Client: The target is a bacterial polymerase beta nucleotidyltransferase domain-containing protein.

Target sequence: MKPVLKAYLFGSFARGQANDQSDIDILVELDYSQKIGLGFVQMQLDLEKILKTKVDLVSYDSLSKYIKPHVDSEKQLIYARQIG

Starting nanobody: QVQLVESGGGLVQAGGSLRLSCAASGSTAIPLEMGWYRQAPGKQRELVATIRLGGITNYADSVKGRFTISRDNAKNTVYLQMNSLKPEDTAVYYCRHEYLAGLGSEAYWGQGTQVTVSS

Consultant: Nothing here has been made or measured, so all structures and binding effects are predictions.

Client: The first trial is G102K in CDR3, numbering sequentially along each chain. The glycine's backbone hydrogen-bonds to that of target M1. What happens?

Consultant: Predicted binding is essentially unchanged, so the starting design remains the incumbent, our best so far. Lysine keeps that bond, which needs no side chain, and adds no contact.

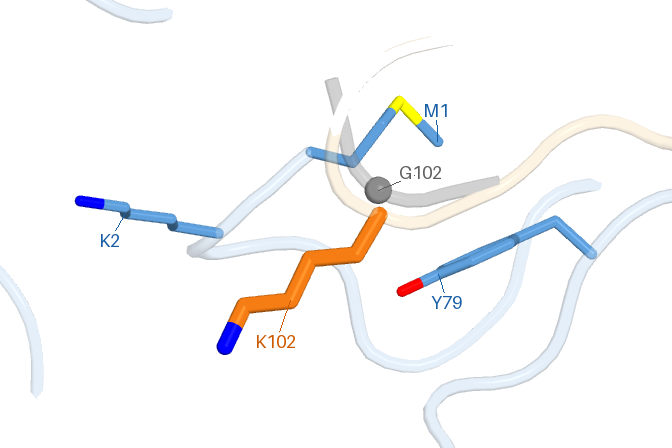
G102K near target M1, K2 and Y79, with the old side chain gray, the new one orange and target residues blue. In every panel, a dashed line is a polar contact in that particular model; some don't hold up in repeat predictions, and the text doesn't count them.

Client: What about A29K with L32K in CDR1? A29 rests against target L77 and I78, and L32 against target L51.

Consultant: The pair reduces predicted binding. K29 adds target Y79 and K32 adds target I50, but binder L100 loses target M1 and L47. Charges probably suit these hydrophobic surfaces poorly, though neither swap can be blamed individually.

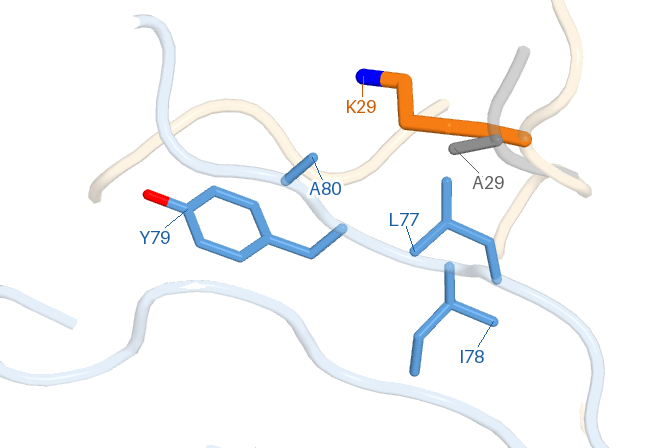
A29K beside target L77, I78, Y79 and A80.

Client: And L100D? This CDR3 leucine nestles among target M1, L47, I50, I78 and Y79.

Consultant: Predicted binding is reduced. Of those partners, aspartate retains only Y79. Binder R52 picks up target L51 and K52, but that apparently cannot compensate for putting a short, charged side chain in a greasy pocket.

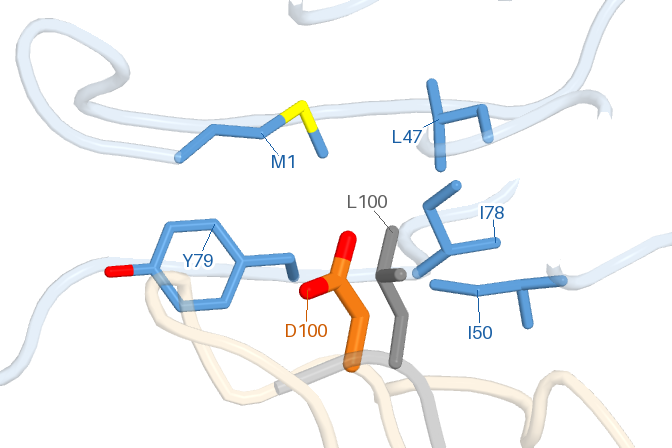
L100D with target M1, L47, I50, I78 and Y79.

Client: How does G102V fare, at the glycine bonded to target M1?

Consultant: It improves predicted binding and becomes the incumbent. Valine preserves the backbone bond and reaches target Y79. A compact hydrophobic group seems to offer packing that lysine does not.

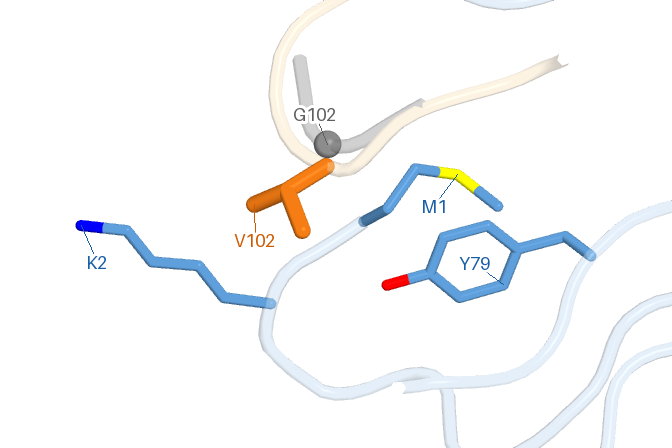
G102V beside target M1, K2 and Y79.

Client: Next come V102F and G104W. The valine meets target M1 and Y79, while G104 only grazes target I50.

Consultant: Predicted binding is sharply reduced. F102 touches target M1, V4 and Y79, but the backbone bond is gone, and binder L100 loses M1 too. W104 still only grazes I50. One or both rings may push CDR3 out of position.

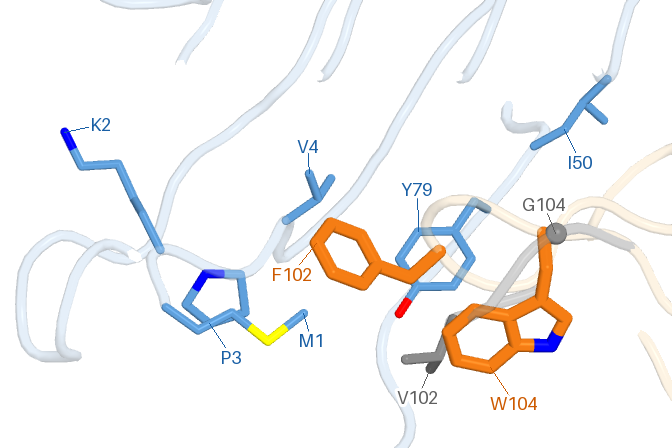
V102F and G104W with target M1, K2, P3, V4, I50 and Y79.

Client: What does L32F do, where leucine leans on target L51?

Consultant: Predicted binding is improved, and F32 joins V102 in the incumbent. The ring spans target I50 and L51, plausibly covering more of this hydrophobic helix surface. The gain comes even though binder L100 loses target M1.

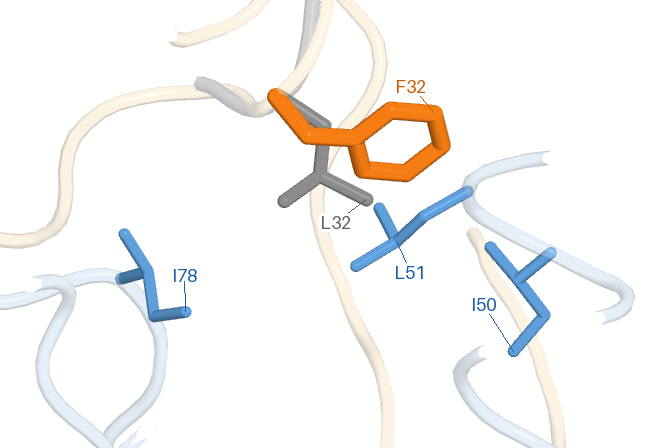
L32F near target I50, L51 and I78.

Client: Consider L100F with S105N. L100 now contacts target L47, I50, I78 and Y79, and S105 brushes target I50.

Consultant: Together they greatly reduce predicted binding. F100 keeps those partners and adds target M1, but binder V102 loses its backbone bond to M1, and N105 has no lasting contact. The ring may be too bulky, although the asparagine could also be responsible.

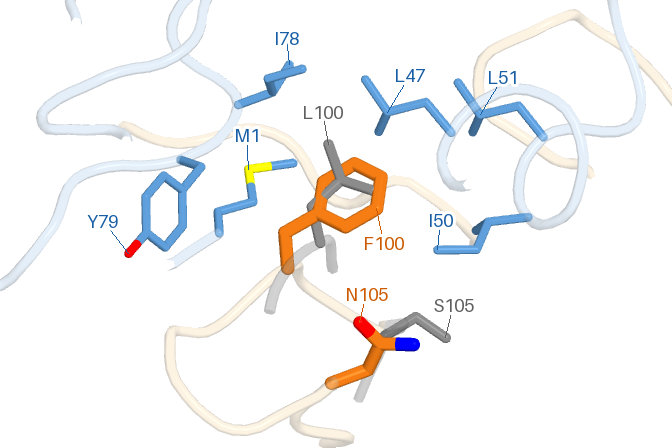
L100F and S105N with target M1, L47, I50, L51, I78 and Y79.

Client: And I30N? The isoleucine lies against target Q76 and I78, with a backbone hydrogen bond to target L77.

Consultant: Predicted binding stays about level, and the incumbent stands. Asparagine gives up the packing but keeps the bond, suggesting that the backbone matters more here than the side chain.

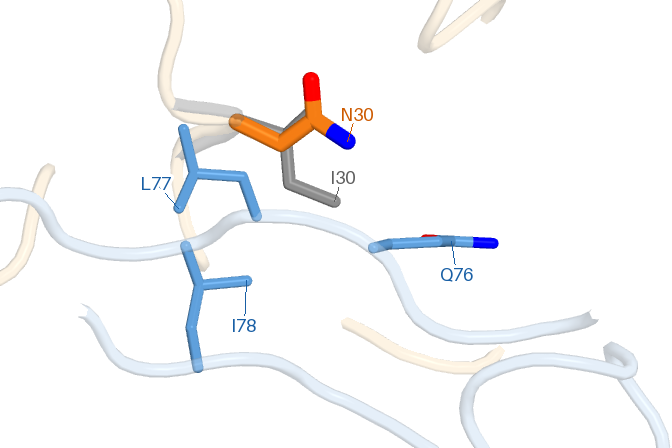
I30N beside target Q76, L77 and I78.

Client: In CDR2, L53 touches target L9. What comes of L53K?

Consultant: Predicted binding is heavily reduced. The variant cannot be placed on the target with confidence, so its contacts are unknown. A charge beside hydrophobic L9 is a plausible cause.

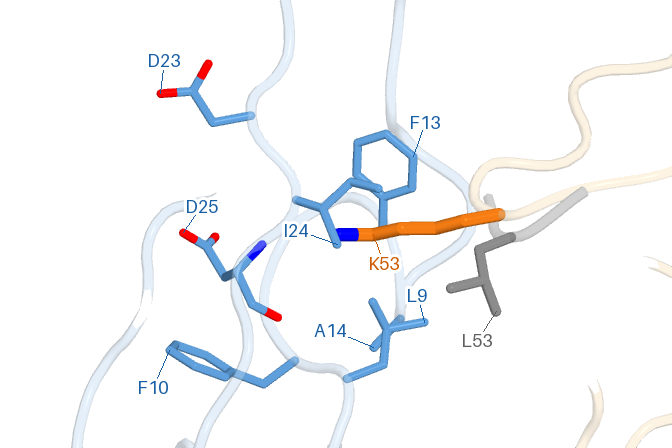
L53K laid onto the earlier design's pose, with target L9, F10, F13, A14, D23, I24 and D25.

Client: How about G54Q and G104Q? The glycines lightly touch target F13 and I50, respectively.

Consultant: There is a large reduction in predicted binding. Q54 meets target F13, I24 and T53 and hydrogen-bonds to the backbone of target L51, while Q104 remains marginal. However, binder L53 loses target L9 and binder I56 loses F13. The new contacts may displace more useful ones, or either glycine may be needed for loop shape.

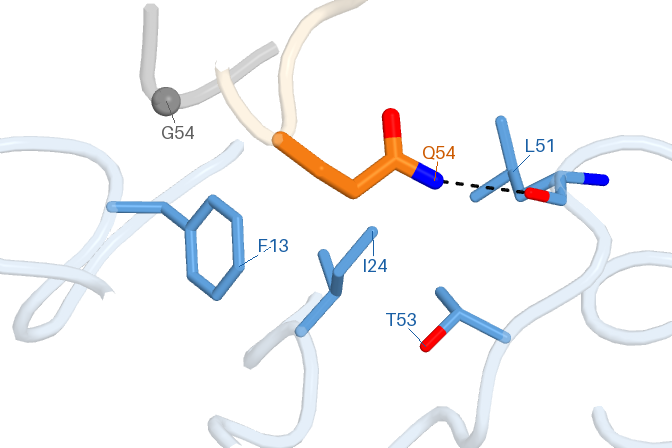
G54Q with target F13, I24, L51 and T53.

Client: What of I56M, where isoleucine sits against target F13?

Consultant: It leaves predicted binding roughly unchanged, so I56 stays. Methionine only skims F13, which suggests that close packing at this spot contributes little.

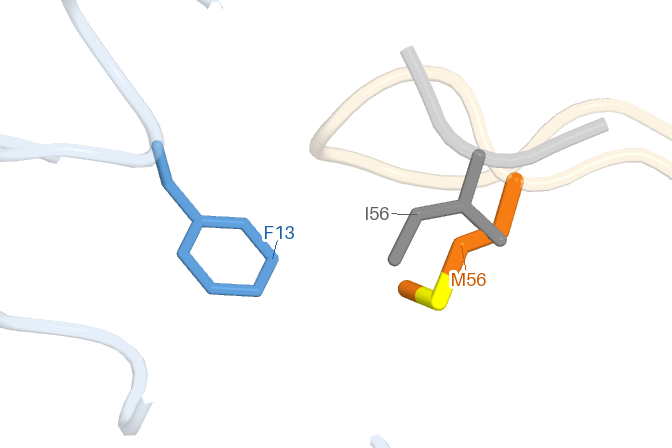
I56M beside target F13.

Client: Take A29L, at the alanine touching target L77 and I78.

Consultant: Predicted binding is reduced. Leucine keeps L77 and trades I78 for target Y79, while binder I56 loses target F13. Extra bulk against this strand may shift the whole nanobody.

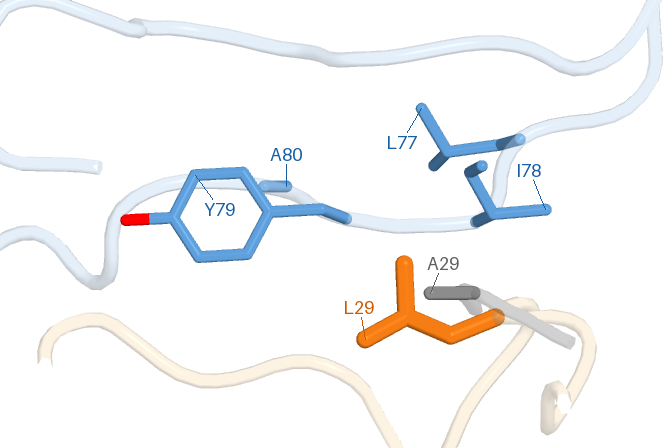
A29L beside target L77, I78, Y79 and A80.

Client: And A29L combined with I30W? The original pair covers target Q76, L77 and I78, including the backbone bond.

Consultant: Predicted binding is reduced far below the incumbent's. The nanobody adopts a different pose, with neither new residue holding onto the target. Since leucine alone costs less, tryptophan probably compounds the crowding.

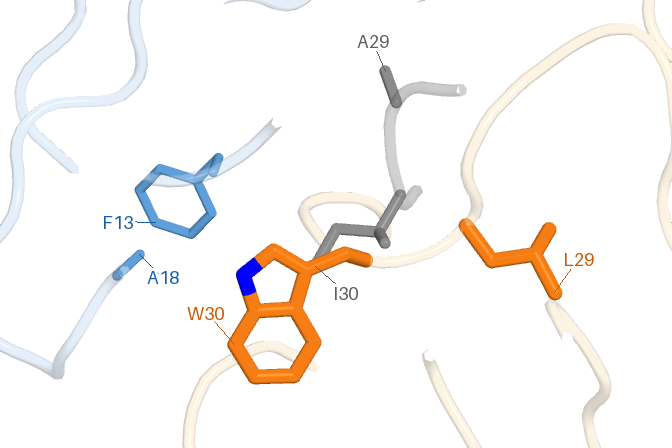
I30W and A29L, with the old binder laid onto the new pose, near target F13 and A18.

Client: What about I30L, replacing the isoleucine that contacts target Q76 and I78 and bonds to target L77?

Consultant: Predicted binding is much the same, and I30 stays. Leucine loses I78 but retains Q76 and the backbone bond. As with asparagine, that bond appears to be what counts.

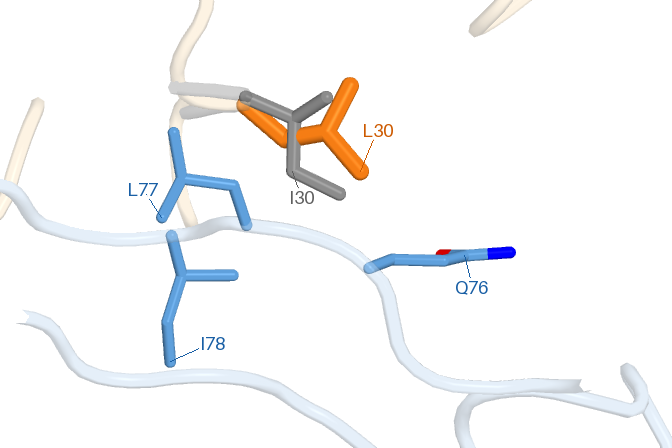
I30L beside target Q76, L77 and I78.

Client: How does A29F do, in place of the alanine against target L77 and I78?

Consultant: It reduces predicted binding substantially. Phenylalanine keeps both partners and adds target Y79 and A80, yet binder I56 again loses target F13. Every design with a larger residue here fares worse, which points to limited room, however many neighbors the side chain reaches.

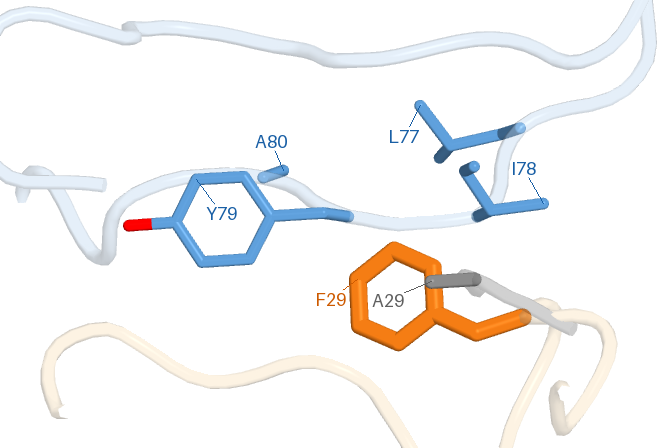
A29F beside target L77, I78, Y79 and A80.

Client: Now F32W with L53A. F32 covers target I50 and L51, and L53 meets target L9.

Consultant: Predicted binding is severely reduced. W32 keeps L51 but leaves I50 for target F13 and I24, and A53 hardly reaches L9 or F13. Binder L100 also loses I50, while CDR2 picks up target A18 and N19. The interface seems to slide, whether from the larger ring, the missing leucine or both.

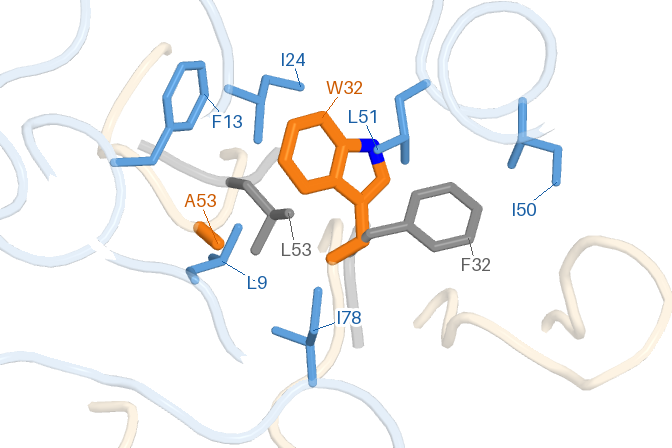
F32W and L53A with target L9, F13, I24, I50, L51 and I78.

Client: And M34A in CDR1 with G55D in CDR2? Neither original residue makes consistent contact with the target.

Consultant: Predicted binding is improved, and both swaps enter the incumbent. Neither new residue makes consistent contact either, so the contacts do not explain the gain. An effect on loop shape is possible, but neither swap can be credited alone.

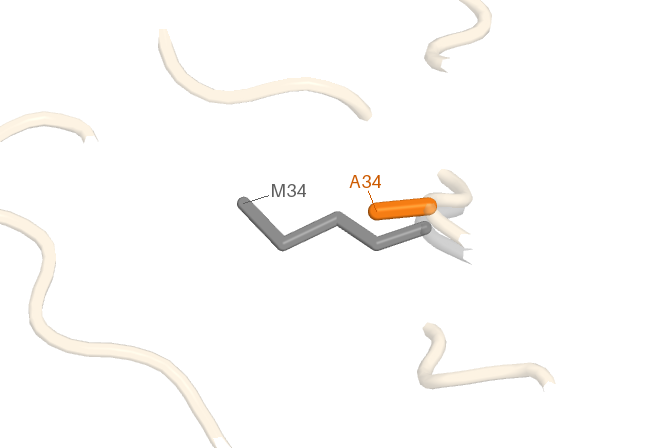
M34A, with no target residue close enough to be drawn.

Client: Which design is best overall?

Consultant: That incumbent, carrying L32F, M34A, G55D and G102V. Its predicted binding is greatly improved over the start, and its interface is modelled with confidence. Binder V102 still bonds to target M1, but now lies against target K2 instead of Y79, as does binder L103.

Final sequence: QVQLVESGGGLVQAGGSLRLSCAASGSTAIPFEAGWYRQAPGKQRELVATIRLGDITNYADSVKGRFTISRDNAKNTVYLQMNSLKPEDTAVYYCRHEYLAVLGSEAYWGQGTQVTVSS

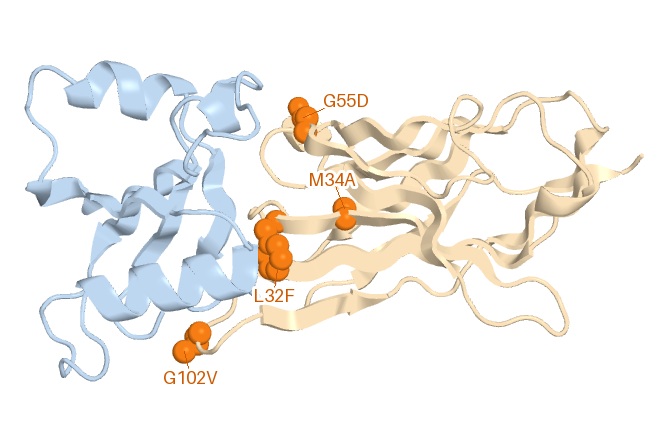
The final complex, with the target pale blue, the binder pale orange and side chains that differ from the start as orange spheres.

Client: So what does this target want from a binder?

Consultant: The predictions favor hydrophobic side chains of well-matched size. On the binder, that means leucine at 100 among target L47, I50, I78 and Y79, phenylalanine at 32 over target I50 and L51, and leucine at 53 against target L9.

They also favor keeping two backbone hydrogen bonds, from binder 30 to target L77 and from binder 102 to target M1. Valine does best among the residues tried at 102, while 30 accepts isoleucine, leucine or asparagine. Binder 29 prefers little alanine, and 56 tolerates isoleucine or methionine. A34 and D55 are favored as a pair, for unclear reasons.

Avoid charge at binder 53 or 100, and bulk at 29. Be wary of tryptophan at 30 or 32, phenylalanine at 100 or 102, and replacing the glycines at 54 and 104, though that evidence comes only from paired swaps. Extra contacts often accompany reduced predicted binding when existing ones are lost.